Side-chain requirements for a nanobody against a MazEF toxin

A surface that mixes nonpolar strands, aromatic loop residues and scattered charges poses a compound chemical problem: a binder must cover the hydrophobic groups without crowding them, while finding partners for the polar groups it shields from water. The site examined here belonged to the mRNA-degrading endonuclease toxin of a MazEF toxin-antitoxin module from Actinomycetes, and the binder was a nanobody.

Target sequence: MTKFARGQVWRADVPFNDEPAAGKYRPVVVIGISKFGNDEDGVLLVVPVTSFGDGGSPRNGDVVIDDHSQAGLKGRSWARARRLWGLSPRALDAQKGSTGTVSPEVMSAILTEVEKLF

Starting nanobody: DVQLVESGGGLVQAGGSLRLSCAASGFTFSKRIMYWGRQAPGKGREWVSGINFDGGNTAYASSVKGRFTISRDNAKNTLYLQMNNLKPEDTALYYCVKIILEKPSSSGKLVIKLYWGQGTQVTVSS

Backbone model:
């Protein structure tokens, strides 16, 4: 049973990235979870992460992750808040845990951008 | 008031098809990520499928991928689930689900909640 917390970085299959690699596992930043009652399933709300090594650049709504090693990332990256997505937490059952955590400053910036979507 | 009203359930033979609908009101439907969830008898609730704001991106639980198709009509405020090649294990109460983001005035912290519809029963006989 995995325990998710806001700011954790996990890897997930996220179809929303504008890059051509559909179905590619990417880092995601956990915004939060809402469980289906007392079940192991629910909606894990995440923001996908893209790195400069993937050939992209930041856009409006992106939050640069300067503390990439703390987050378990290989290099400079950004969280694409406008691609907020909900996953089943069971999609992550094969992973043993998060790869790291973004800083409180990065997390606060991500939440600010997420709020703009609502 | 937010309402999510599911319909289109029923009794169907294995291998058959059903199309579920969810009529949404009381919020800006086109600005919400929407989901289908289900609960089989004696089991917990399960995420089935999700769809983004404009319908351009979808995702499915592995158990239904290739058989179920989620879609939306933002002009009609309606979410759909086309279910093909139904199996007895698909028997469940199916729910339309909406994410709610709240910022309570007392705490100011963003809280994630789910709003569930009433559900529509799907029964697949073997």
């Amino acid at each position: 049973m995995t325990k998710f917390a806001r700011g954790q970085v996990w890897r997930a299959d996220v179809p929303f990235n504008d890059e051509p690699a559909a179905g590619k596992y990417r880092p995601v930043v956990v915004i939060g979870i809402s469980k289906f009652g007392n079940d192991e399933d629910g909606v894990l709300l995440v923001v996908p992460v893209t790195s400069f090594g993937d050939g992209g650049s930041p856009r409006n709504g992106d939050v640069v992750i300067d503390d990439h090693s703390q987050a378990g990332l290989k290099g400079r990256s950004w969280a694409r808040a406008r691609r907020l997505w909900g996953l089943s937490p069971r999609a992550l059952d094969a992973q043993k845990g998060s790869t790291g955590t973004v800083s409180p400053e990065v997390m606060s910036a991500i939440l600010t951008e997420v709020e703009k979507l609502f | 008031d937010v309402q999510l009203v599911e319909s289109g359930g029923g009794l169907v033979q294995a291998g058959g098809s059903l199309r579920l609908s969810c009529a949404a009101s009381g919020f800006t439907f086109s600005k919400r990520i929407m989901y289908w969830g289900r609960q089989a008898p004696g089991k917990g609730r399960e995420w089935v499928s999700g769809i983004n704001f404009d319908g351009g991106n979808t995702a499915y639980a592995s158990s239904v991928k290739g058989r179920f198709t989620i879609s939306r009509d933002n002009a009609k405020n309606t979410l759909y689930l086309q279910m093909n090649n139904l199996k007895p294990e698909d028997t469940a109460l199916y729910y339309c689900v909406k994410i709610i983001l709240e910022k309570p005035s007392s705490s100011g912290k963003l809280v994630i909640k789910l709003y569930w519809g009433q559900g529509t029963q799907v029964t697949v006989s073997s």

All structures and binding effects described here were computed, and none was measured. Each trial was compared with the parent, meaning the best design up to that point, and its substitutions were retained only if it improved on that parent. Residues were numbered sequentially along each chain, not by an antibody convention.

1. R32->K/Y35->W/I112->L was predicted to diminish binding. In CDR1, tryptophan reached target F36 and L45 but lost the tyrosine's hydrogen bond to the backbone of target G86. In CDR3, leucine kept contact with target L45 while exchanging I31 and G32 for S34. Both substitutions preserved side-chain class, suggesting that shape or hydrogen bonding mattered beyond hydrophobicity.

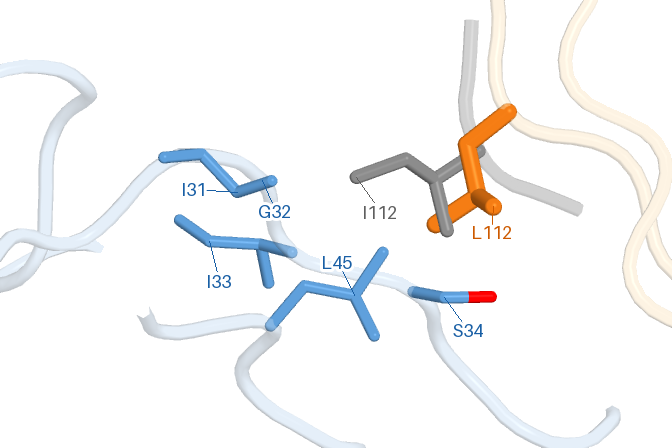
The I112->L site, with the old side chain in gray, the new one in orange, and target I31, G32, I33, S34 and L45 in blue. Dashes in these pictures mark polar contacts in a single prediction; the text goes by what most predictions agree on, which may be fewer bonds.

2. Y35->N/I112->A also diminished predicted binding, leaving the starting design as the parent. Asparagine made no lasting contact where tyrosine had met target V43 and G86. Alanine retained target L45 and formed a backbone hydrogen bond to S34, but no longer reached I31 or G32. The smaller side chains probably left these strands less well covered.

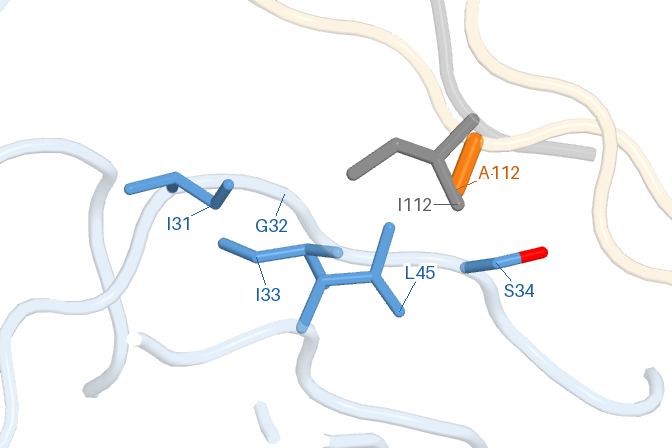
I112->A beside target I31, G32, I33, S34 and L45.

3. N52->S/K103->R was predicted to boost binding and became the parent. In CDR2, serine only grazed target W85, against which asparagine had rested. In CDR3, arginine preserved the lysine's packing and salt bridge with E115 on a target helix. These contacts did not explain the gain.

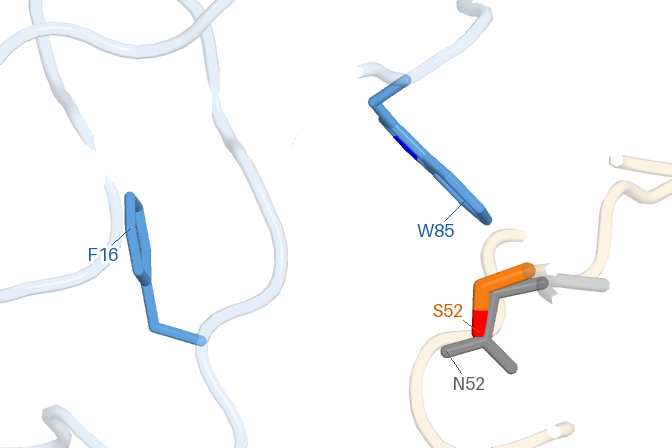
N52->S near target F16 and W85.

4. F53->L/N57->I/L114->N gave a predicted boost in binding, and all three substitutions were carried forward. In CDR2, leucine settled against target L84, whereas phenylalanine had merely brushed R82. Isoleucine gave up the asparagine's contact with target P15 and hydrogen bond to N17, lying instead against P48, R83 and W85. In CDR3, asparagine traded the leucine's packing for a hydrogen bond to target S34. Better nonpolar fit in CDR2 and a partner for the serine were plausible, but inseparable, contributions.

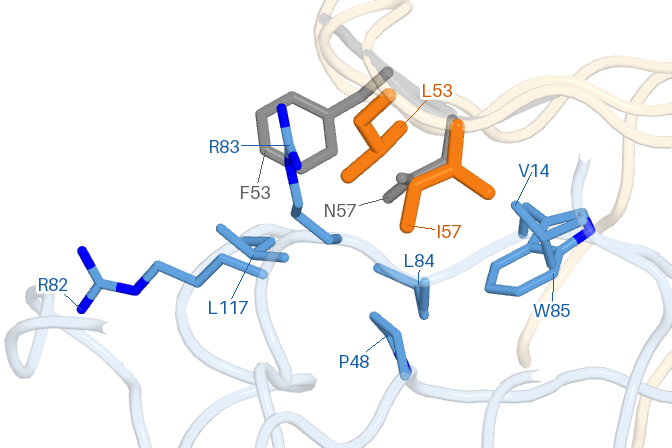
N57->I and F53->L, with the old binder laid onto the new pose, among target V14, P48, R82, R83, L84, W85 and L117.

5. With D54->E/I57->W/T58->W, all in CDR2, binding was predicted to diminish. Glutamate lost the aspartate's salt bridge to target R83 despite carrying the same charge. Binder W57 kept target R83 and W85 but not P48, while binder W58 met target D18. The added length and bulk may have disturbed the loop's fit.

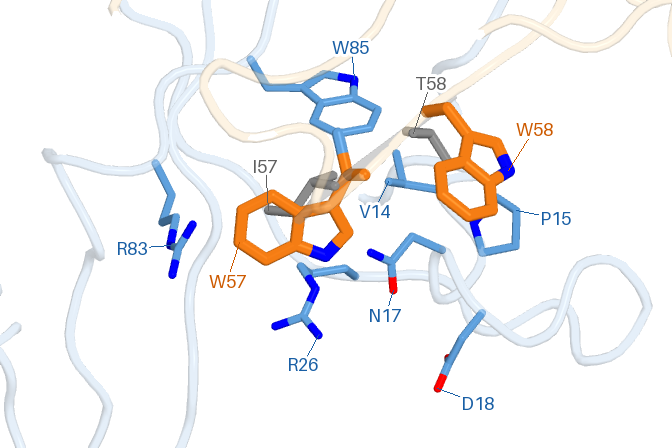
I57->W and T58->W with target V14, P15, N17, D18, R26, R83 and W85.

6. R32->S/Y35->E/I51->Y was predicted to diminish binding sharply. Serine lost the arginine's contact with target F118, and binder position 51 remained peripheral. Glutamate hydrogen-bonded to the backbone of target G86 but abandoned the tyrosine's packing against F36 and V43, and framework W47 lost its hydrogen bonds to the target. A carboxylate beside this nonpolar patch was a likely liability.

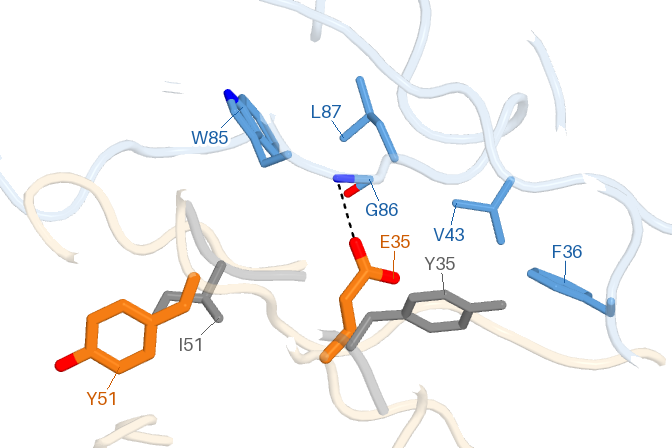
Y35->E and I51->Y with target F36, V43, W85, G86 and L87.

7. R32->S/I33->V/E102->K boosted predicted binding and supplied the next parent. Neither binder S32 nor K102 held a steady contact, and valine in CDR1 kept the isoleucine's partners, target L45, L84 and W85. Binder L53 gained a backbone-to-backbone hydrogen bond with target L84 and contact with L117, so the smaller valine may have allowed a closer approach. The presence of R32->S here argued against it alone causing the loss in trial 6.

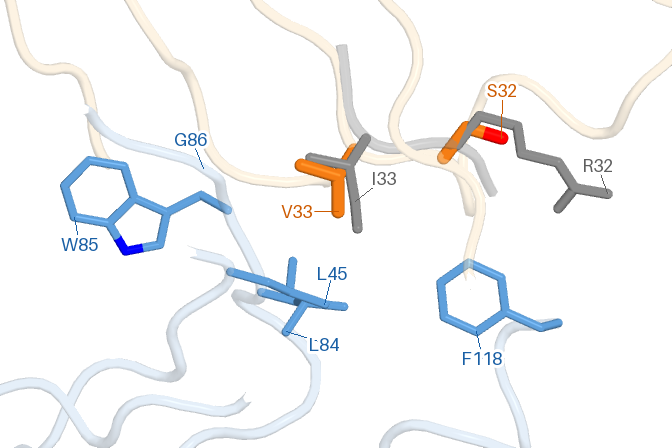
I33->V and R32->S beside target L45, L84, W85, G86 and F118.

8. For G50->H/I51->M/D54->E, the prediction was greatly diminished binding. Histidine hydrogen-bonded to the backbone of target G86, but methionine made no steady contact, and glutamate again lost the salt bridge to target R83. Binder V33 also withdrew from target L45 and W85, possibly because a ring in place of glycine held the surfaces apart.

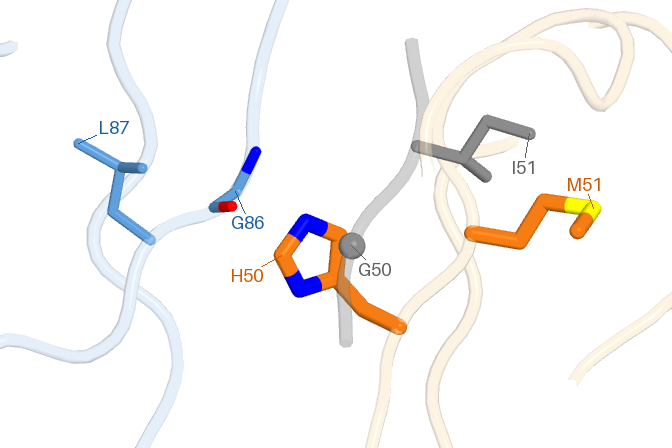
G50->H and I51->M next to target G86 and L87.

9. Y35->Q/G50->T/L110->V was expected to diminish binding markedly. Glutamine hydrogen-bonded to target S34 and kept F36 but lost V43, which threonine only skimmed. In CDR3, valine preserved the backbone hydrogen bond to target R6 and added contact with L111. Framework W47 lost its hydrogen bonds to target D41 and G86, a disruption that may have outweighed the new contacts.

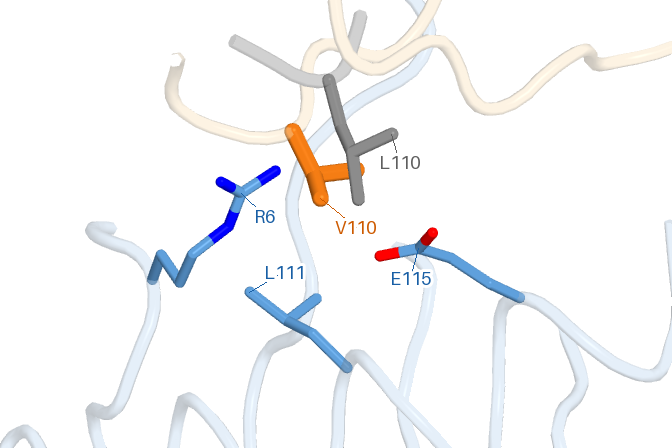
L110->V with target R6, L111 and E115.

10. V33->F/D54->W/G55->H strongly diminished computed binding. Phenylalanine added target G86 and F118 to the valine's contacts, and histidine hydrogen-bonded to target D18, but tryptophan could only lean on target R83 where aspartate had paired with its charge. The whole binder shifted, suggesting that the larger side chains could not be accommodated in the parent's pose.

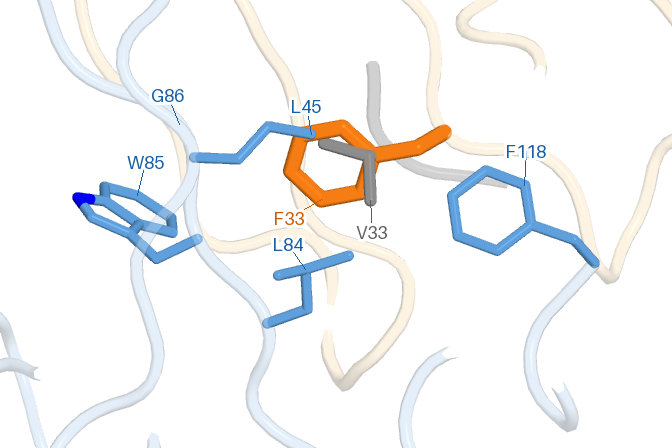
V33->F among target L45, L84, W85, G86 and F118.

11. V33->I/K113->H/N114->E was predicted to diminish binding substantially. Isoleucine met the same target residues as valine, and histidine gave up only a marginal contact. Glutamate lost the asparagine's hydrogen bond to target S34, while binder Y35 and W47 both lost hold of target F36. A charge was perhaps harder to bury at binder position 114 than either leucine or asparagine.

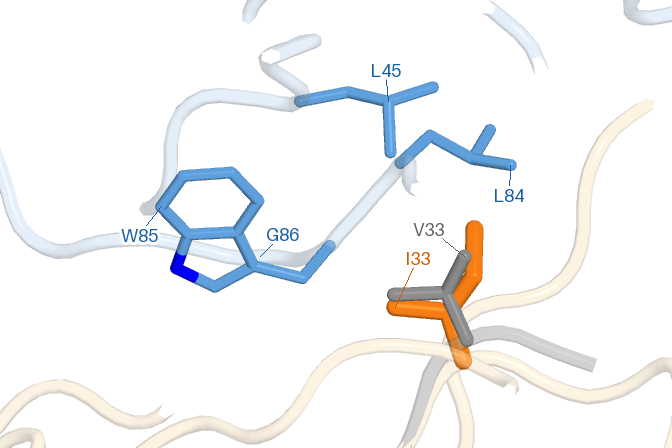
V33->I beside target L45, L84, W85 and G86.

12. Under Y35->D/R103->S, modelled binding diminished steeply. Aspartate scarcely reached target F36 and V43, which the tyrosine ring had covered. Serine hydrogen-bonded to target E115 but could not reproduce the arginine's salt bridge. Framework R45 and W47 also lost contacts, consistent with a disturbance spreading beyond the substituted sites.

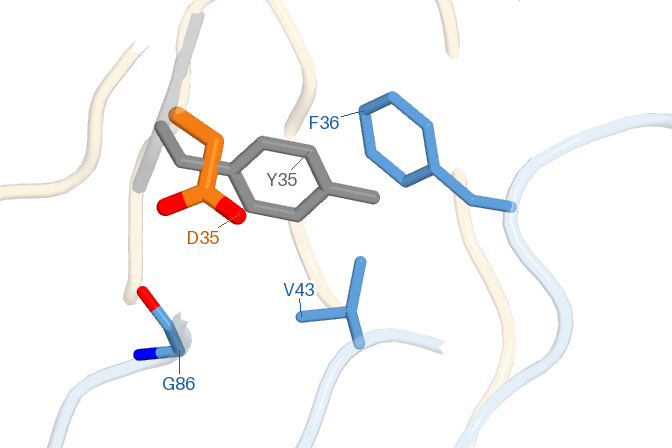
Y35->D near target F36, V43 and G86.

13. I57->G/R103->K was predicted to diminish binding, so the parent from trial 7 remained. Glycine forfeited the isoleucine's packing against target P48, R83 and W85, whereas lysine maintained the salt bridge to target E115. Lost packing was the more evident explanation, although the return to lysine also reversed part of trial 3.

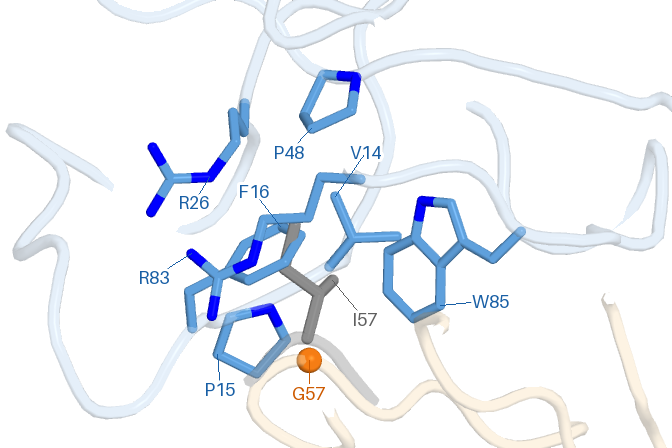
I57->G with target V14, P15, F16, R26, P48, R83 and W85.

14. L101->M/K109->A, both in CDR3, was predicted to boost binding and was retained. Leucine had contacted only target F118, while methionine also reached L45 and V114, probably because its longer, flexible chain could extend between strand and helix. Alanine rested against target R6, where lysine had made no steady contact, and removing a positive charge near that arginine may also have helped.

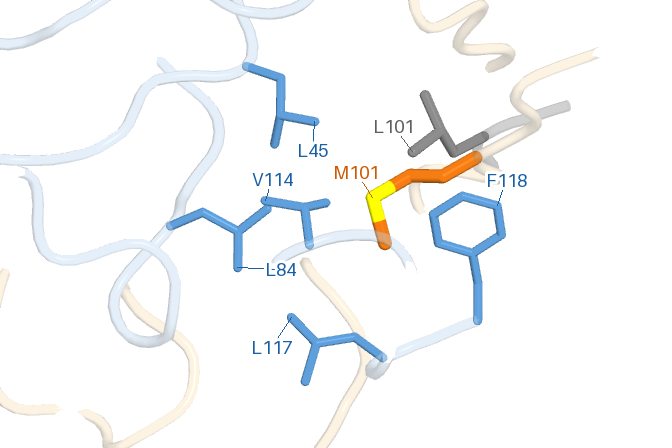
L101->M among target L45, L84, V114, L117 and F118.

15. V33->K/I99->L/R103->V was predicted to diminish binding severely. The binder could not be placed reliably, so no new contacts could be assigned. In the parent, V33 faced nonpolar target residues, I99 lay against target V43, and R103 paired with target E115. A buried lysine and a missing salt bridge were therefore possible causes.

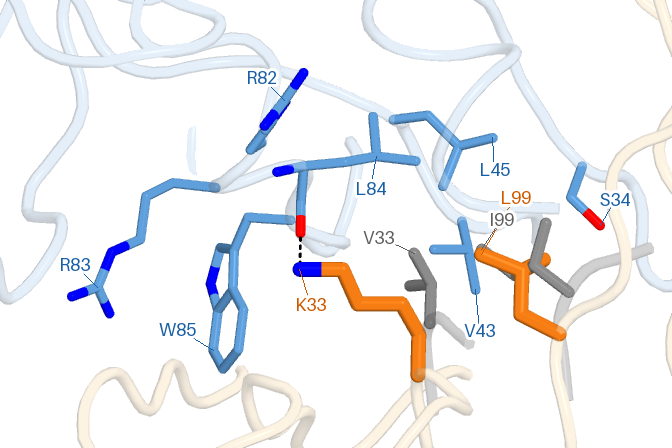
V33->K and I99->L with target S34, V43, L45, R82, R83, L84 and W85.

The best design was that of trial 14, which combined the substitutions of trials 3, 4, 7 and 14. It was predicted to bind far better than the starting nanobody, and its interface was modelled with confidence.

Final nanobody: DVQLVESGGGLVQAGGSLRLSCAASGFTFSKSVMYWGRQAPGKGREWVSGISLDGGITAYASSVKGRFTISRDNAKNTLYLQMNNLKPEDTALYYCVKIIMKRPSSSGALVIKNYWGQGTQVTVSS

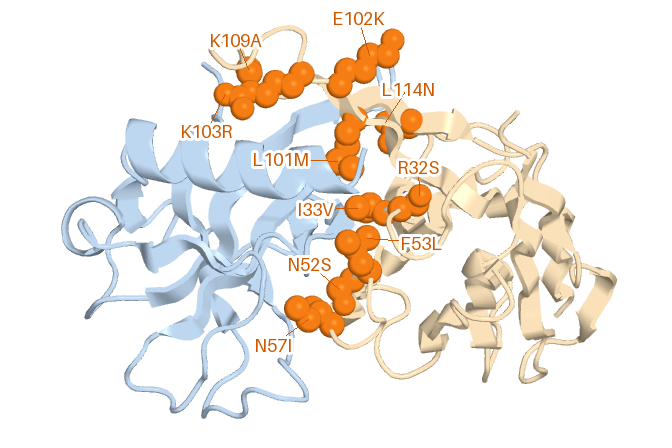
The whole final complex, with the target in pale blue, the binder in pale orange, and side chains that differ from the start as orange spheres.

Because substitutions always came in groups, the preferences of individual positions remained inferences. The predictions favored moderately sized nonpolar side chains over the target's hydrophobic surface: binder V33 against target L45, L84 and W85, binder L53 against L84 and L117, binder I57 against P48 and W85, and binder M101 against L45, V114 and F118. Binder Y35 covered target F36 and V43, and every design that replaced it fared worse. Framework R45, W47 and W116 also gathered around target F36, while binder L110 and I112 covered the target strand from I31 to S34.

Among the binder's polar residues, the predictions favored a short acid at 54 for target R83, a cation at 103 for target E115, and a neutral amide at 114 for target S34, together with small residues at binder positions 50, 52 and 109. They disfavored acids at 35 or 114, bulk or charge at 33, either glycine or tryptophan at 57, and new contacts bought at the cost of the hydrogen bonds made by framework W47.